# An antibody Fv against ribosomal protein uL24

The starting design is an antibody Fv that sits across a loop and the neighbouring strands of uL24, a protein of the bacterial large ribosomal subunit. All structures and binding effects described here are computed, and none has been measured.

Target: MKKIKIKKDDQVLVIAGKDKGKKGNVIRVITSKNQAVVEGVNISTRHIKARPGVSQTGIVKGESPIHISNLLLVDPETGKSGRAYKKKLEDGSKVRMVKSGRR

Starting design: VH: QVQLQQPGAELVKPGASVKLSCKASGYTFTDYFMHWVKQRPGRGLEWIGRIYPGDGNTKYNEKFKSKATLTVDKPSSTAYMQLSSLTSEDSAVYYCARRLYSLGYGLDYWGQGTTVTVSS VL: QAVVTQESALTTSPGETVTLTCRSSTGAVTNGYLANWVQEKPDHLFTGLIGGTSKRVPGVPARFSGSLIGNKAALTITGAQTEDEAIYFCALLYNGLWVFGGGTKLTVL

Residues are numbered sequentially along each chain, without an antibody numbering scheme. Binder residues are labelled heavy or light.

Both chains gather around the target loop P76–T78. Target E77 forms salt bridges with heavy R50 and R99 and hydrogen bonds with heavy H35 and light W98, while heavy L103, light L34 and light L93 pack against target P76. Heavy CDR3 lies along the strands bearing target L89, V95 and M97, and light N31 reaches target D9. This design is the first baseline, and each variant is built on and compared with the baseline of the moment.

## The heavy-chain loops

Heavy L100R replaces a leucine that packs against target L89 and V95. Predicted binding is reduced, and the variant has no reliable pose. A long, charged side chain is probably a poor match for these nonpolar neighbours.

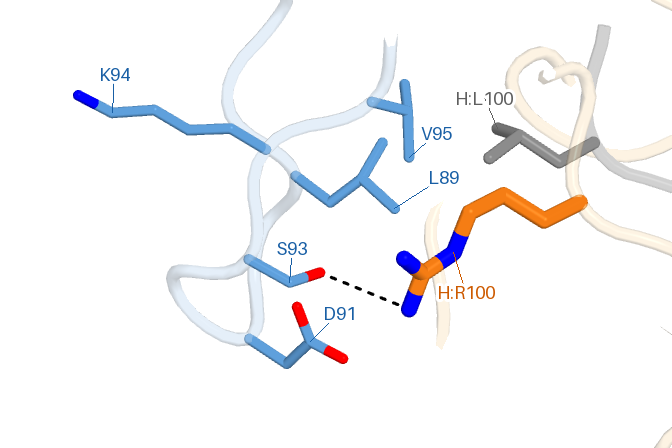
Heavy L100R near target L89 and V95, with the old side chain in gray, the new one in orange and target residues in blue. In every panel, a dashed line is a polar contact in that particular model; a bond that most other predictions lack is treated as absent in the text.

In CDR2, heavy D55Y changes an aspartate that forms a salt bridge with target K80. The modelled interface deteriorates. The tyrosine cannot be placed with confidence, but losing the charge that complements the lysine is a plausible cause.

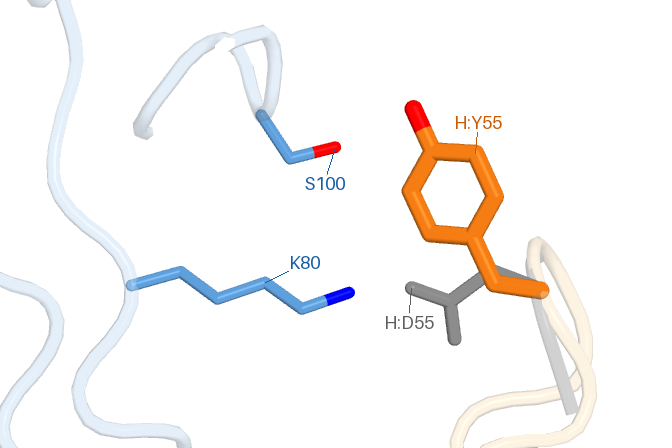
Heavy D55Y near target K80 and S100, with the variant laid onto the earlier design's pose.

Heavy Y101F removes the hydroxyl from a CDR3 tyrosine that hydrogen-bonds to target D75 and rests on target M97. Predicted binding is essentially unchanged. The ring keeps its contact with M97, while the bond to D75 disappears, as does the one from heavy H35 to target E77. The hydroxyl appears to contribute little overall.

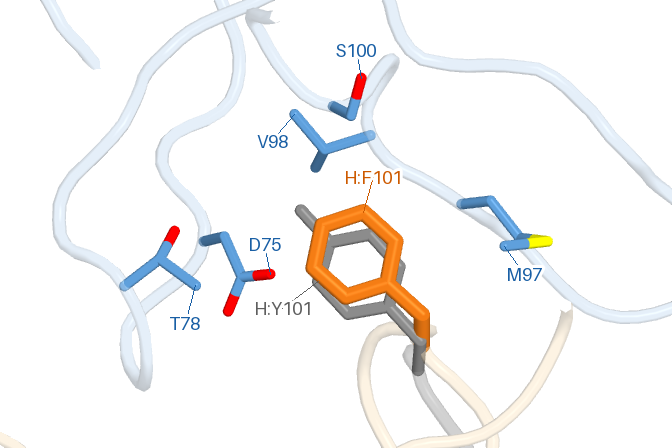
Heavy Y101F beside target D75, T78 and M97.

Heavy Y105H puts a smaller, more polar ring in place of a tyrosine lying against target V95. The modelled interface neither gains nor loses much. The tyrosine may be dispensable, though the pose is too uncertain to show what histidine does.

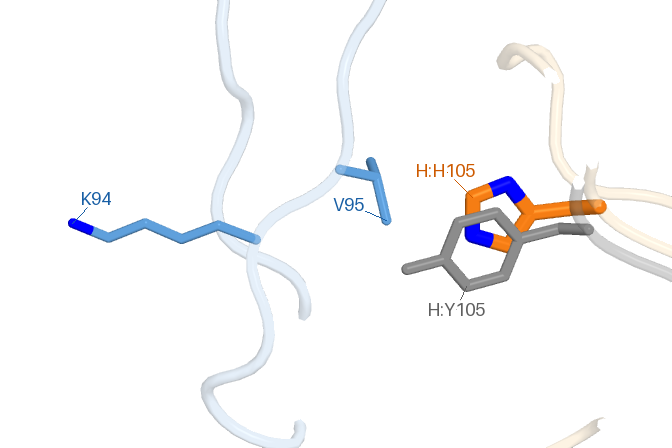
Heavy Y105H near target K94 and V95.

The next variant combines heavy S102T and heavy Y105I. Both original residues touch target V95, and the serine also hydrogen-bonds to the backbone of target R96. Predicted binding stays about level. Both replacements pack on V95, and the threonine reaches target M97 but lacks the backbone bond. Heavy L103 gains contact with target R96 and light P58 with target D91, while heavy L100 leaves target L89. Gains and losses may cancel, and the starting design remains the baseline.

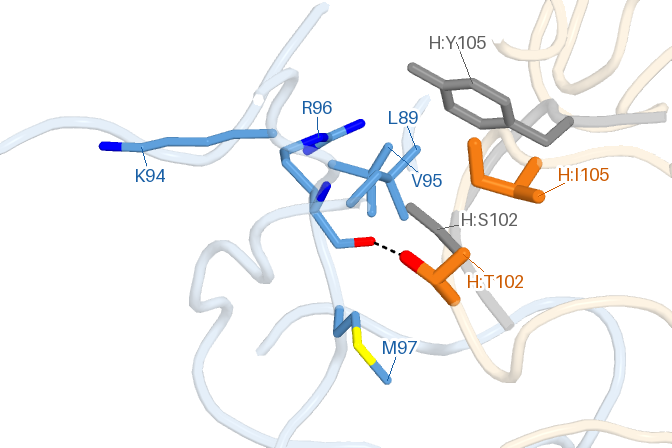
Heavy S102T and Y105I near target V95, R96 and M97.

## Light CDR3 and the surrounding loops

Light G96R adds a long side chain where glycine only grazes target P76 and E77. The modelled interface improves, and this variant becomes the baseline. The arginine packs along target E77 and T78 and hydrogen-bonds to the T78 backbone, while heavy L103 gains contact with target R96. The new side chain probably fills unused space beside the loop. Its positive charge may also suit the nearby glutamate, although no salt bridge between them appears.

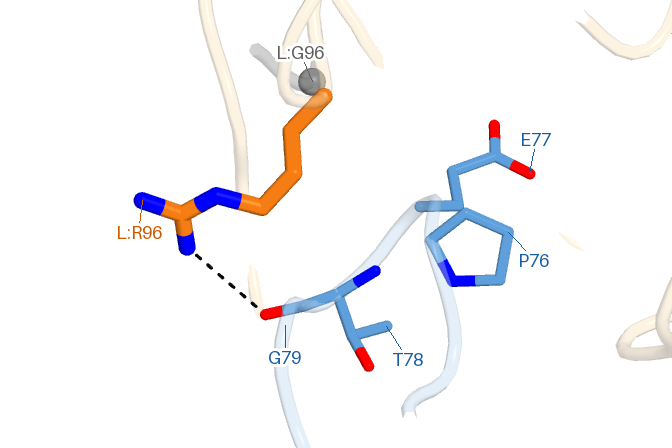
Light G96R beside target P76, E77, T78 and G79.

Heavy S102I changes a serine that, in this baseline, only brushes target V95, R96 and M97. The change is expected to hurt, and no dependable pose emerges. Since threonine was tolerated in the earlier pair, isoleucine may be too bulky or too nonpolar so close to the target strand.

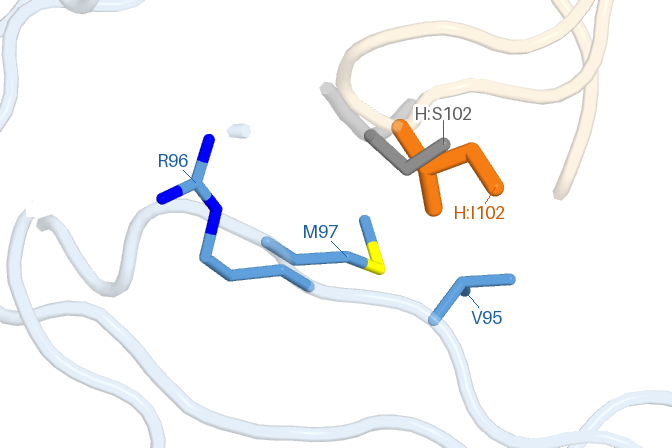
Heavy S102I near target V95, R96 and M97.

Heavy F33Q and light R96Y together replace two residues that pack on target E77 and T78, the arginine also bonding to the T78 backbone. Predicted binding is reduced. Neither new residue has a trustworthy placement. Disturbing both contacts with the loop could explain the loss, but their shares cannot be separated.

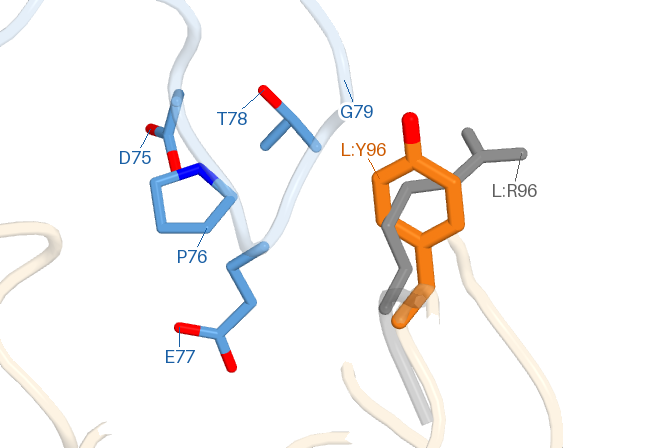
Light R96Y near target P76, E77 and T78, with the variant laid onto the earlier design's pose.

Another variant pairs heavy L100Y with light R96Y. The leucine sits against target L89 and V95, and the arginine against target E77 and T78. Here the modelled interface deteriorates sharply, and the pose is again unresolved. Either rigid ring might fit poorly where a more flexible side chain lay.

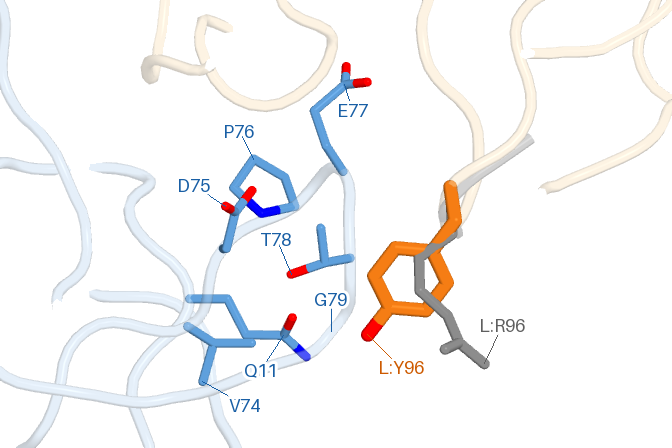
Light R96Y, from the variant with heavy L100Y, near target P76, E77 and T78.

Light T30D is then combined with light R96Y, changing a threonine at the edge of contact with target D9 along with the arginine on the E77 loop. Predicted binding is greatly reduced, with no reliable pose to inspect. The new aspartate could repel D9. Every variant containing light R96Y fares worse, which suggests that the arginine matters, although the tyrosine is never tested alone. The baseline keeps light R96.

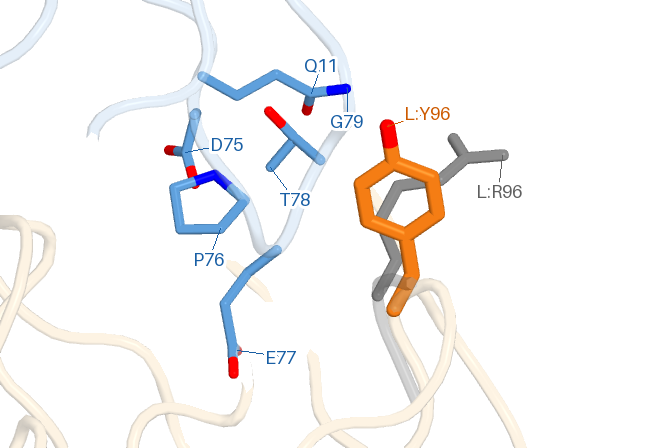
Light R96Y, from the variant with light T30D, near target P76, E77 and T78.

## Heavy-chain contacts around target D75 and E77

Heavy Y101N puts a short amide in place of the tyrosine that bonds to target D75 and packs on target M97. The modelled interface improves greatly, and the change is carried forward. The asparagine itself hardly touches either residue, so the gain seems to come from elsewhere. Heavy L100 moves from target V95 to K87, heavy Y105 also leaves V95, light T30 packs on target D9, and light K55 hydrogen-bonds to target S93. Because phenylalanine made little difference here, removing the ring's bulk may be what lets the Fv settle differently.

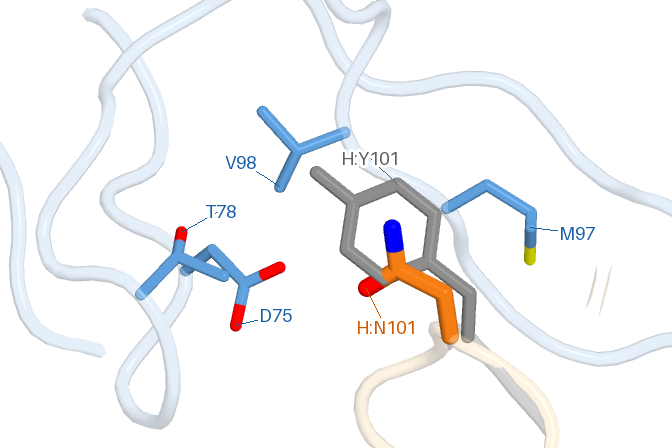
Heavy Y101N beside target D75, T78 and M97.

Heavy F33Q now appears alone, replacing the CDR1 ring that packs against target E77 and T78. It is expected to hurt badly. The glutamine does hydrogen-bond to E77, and heavy Y105 regains target V95, but the ring's packing is gone. The contacts do not fully explain so large a loss, and a new hydrogen bond evidently guarantees nothing.

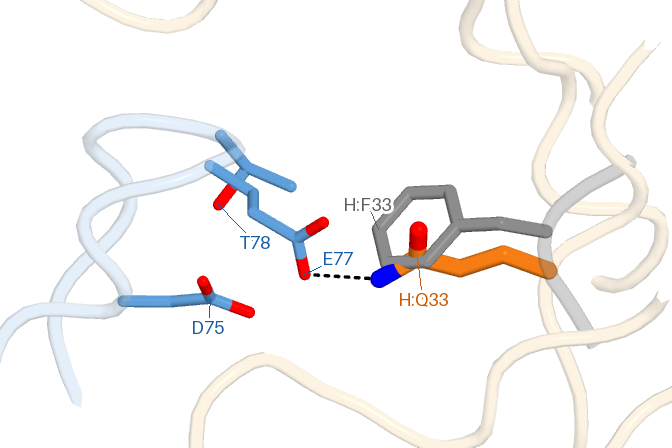
Heavy F33Q beside target D75, E77 and T78.

Heavy L100I changes the shape of a leucine that now packs on target K87 and M97. Predicted binding falls steeply. The isoleucine contacts target L89 instead, while heavy N101 picks up M97 and heavy Y105 picks up target V95. Light T30 loses target D9, and light K55 loses target S93 and V95. Branching next to the backbone probably shifts the loop and weakens the light chain's fit, so being hydrophobic seems insufficient here.

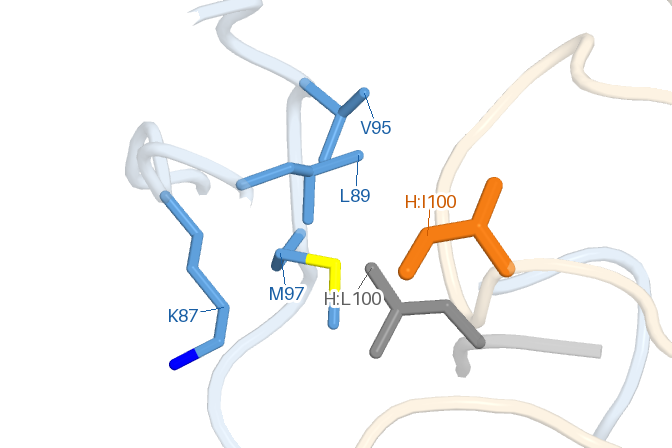
Heavy L100I among target K87, L89, V95 and M97.

Heavy F33N and heavy Y105S replace two rings with small polar side chains. The phenylalanine lies on target E77 and T78, and the tyrosine now rests on target L89. Predicted binding is improved, and both changes join the baseline. Heavy N33 hydrogen-bonds to E77 as heavy H35 loses its bond there, heavy S105 only skims target V95, and heavy N101 gains a hydrogen bond to target D75. Asparagine, being shorter than glutamine, may reach E77 with less crowding, but the serine could also account for the gain.

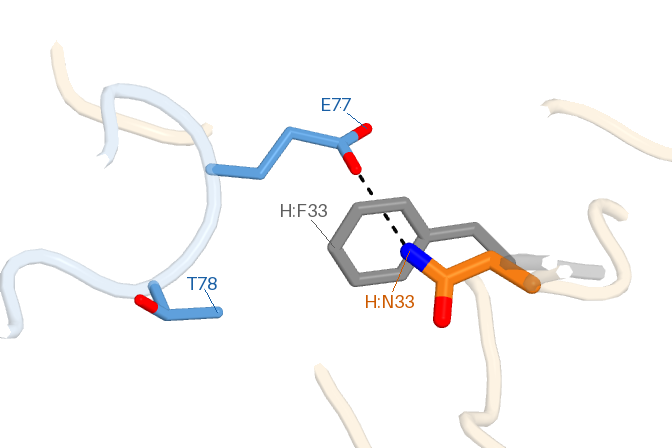
Heavy F33N beside target E77 and T78.

Heavy N101Y restores the original tyrosine where asparagine now bonds to target D75. The modelled interface deteriorates. The ring makes only glancing contact with target D75, E77 and M97, and the return of the bond from heavy H35 to E77 does not compensate. This supports the inference that a compact polar residue suits the position, and heavy N101 stays.

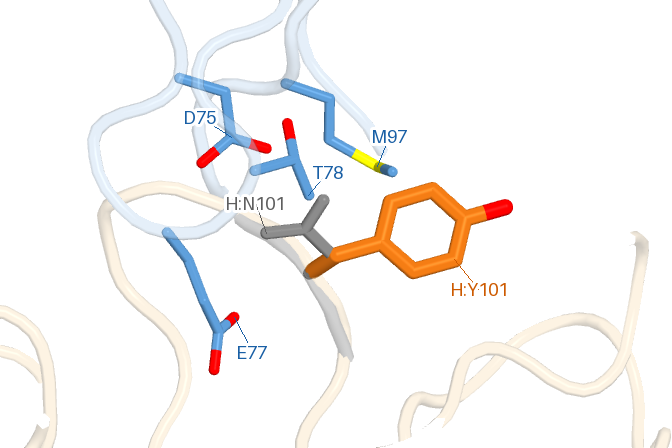
Heavy N101Y near target D75, E77 and M97.

## The light-chain rim and the E77 site

Light P58N changes a CDR2 proline that packs against target L89, E90 and D91. Predicted binding holds roughly steady, so the baseline keeps proline. The asparagine retains only the contact with D91, which suggests that packing at this edge contributes little.

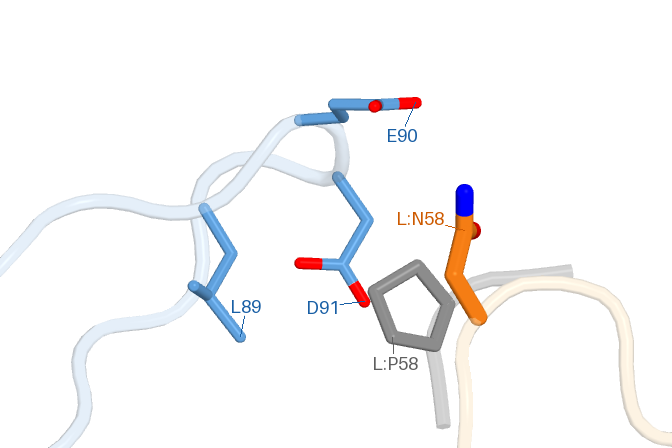
Light P58N near target L89, E90 and D91.

In CDR1, light G32D introduces a carboxylate where glycine barely reaches target D9. The change is expected to hurt severely. The aspartate hydrogen-bonds to target N25 but presses against D9, bringing like charges together. Light K55 trades its bond to target S93 for one to the target K94 backbone, and target E77 loses its bond with heavy N33 and its packing with light W98. Repulsion at the rim probably disturbs the centre as well.

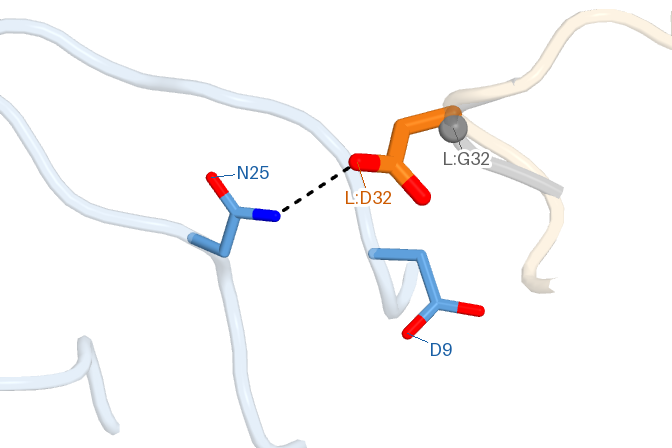
Light G32D beside target D9 and N25.

Heavy N33Y puts a ring in place of the asparagine that hydrogen-bonds to target E77. Predicted binding is much reduced. The tyrosine packs on target E77 and T78, and heavy H35 bonds to E77 again, but heavy L100 loses target K87 and heavy N101 loses its bond to target D75. The bulk seems to unsettle heavy CDR3. With heavy S105 held constant, this comparison favors asparagine over tyrosine at position 33.

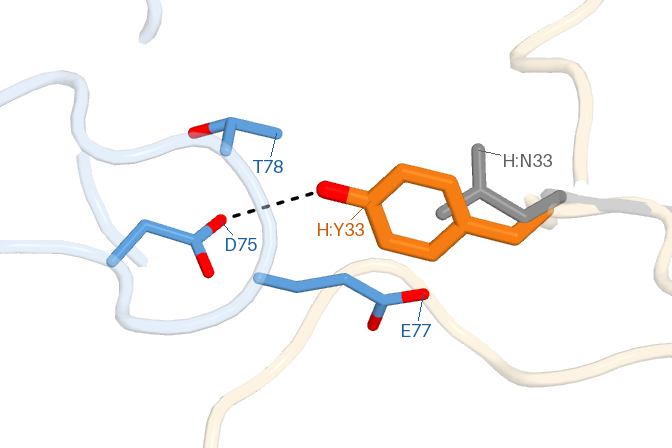
Heavy N33Y beside target D75, E77 and T78.

## The whole interface

The best design overall carries heavy F33N, Y101N and Y105S together with light G96R. Its predicted binding is greatly improved over the start, and its interface is modelled with confidence.

Final design: VH: QVQLQQPGAELVKPGASVKLSCKASGYTFTDYNMHWVKQRPGRGLEWIGRIYPGDGNTKYNEKFKSKATLTVDKPSSTAYMQLSSLTSEDSAVYYCARRLNSLGSGLDYWGQGTTVTVSS VL: QAVVTQESALTTSPGETVTLTCRSSTGAVTNGYLANWVQEKPDHLFTGLIGGTSKRVPGVPARFSGSLIGNKAALTITGAQTEDEAIYFCALLYNRLWVFGGGTKLTVL

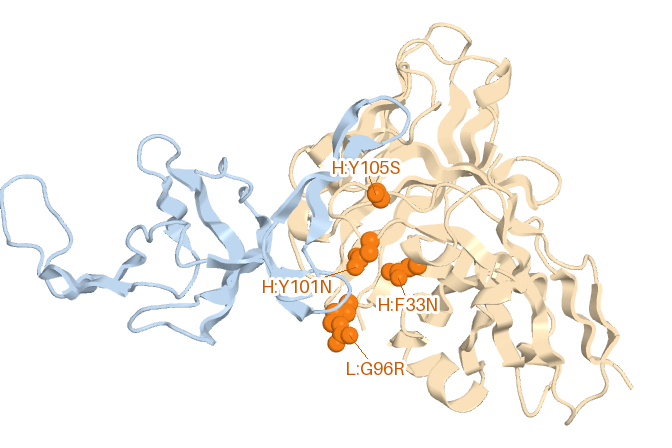
The final complex, with the target in pale blue, the binder in pale orange and side chains that differ from the start as orange spheres.

The predictions favor a binder centred on target P76–T78. Target E77 takes a salt bridge from heavy R99 and hydrogen bonds from heavy N33 and light W98, and arginine at light 96 lies along the loop and bonds to the T78 backbone. Leucines at heavy 103, light 34 and light 93 cover target P76.

Along the strands, the models prefer leucine at heavy 100 against target K87 and M97, a short amide at heavy 101 facing target D75, and a small hydroxyl-bearing residue at heavy 102 beside target V95. Light K55 reaches target S93 and V95, and light T30 and N31 hold target D9. Heavy 105 and light 58 appear more forgiving.

The predictions disfavor acidic side chains near target D9, rings at heavy 101, glutamine or tyrosine at heavy 33, arginine or isoleucine at heavy 100, isoleucine at heavy 102 and tyrosine at heavy 55. Tyrosine at light 96 is probably also best avoided.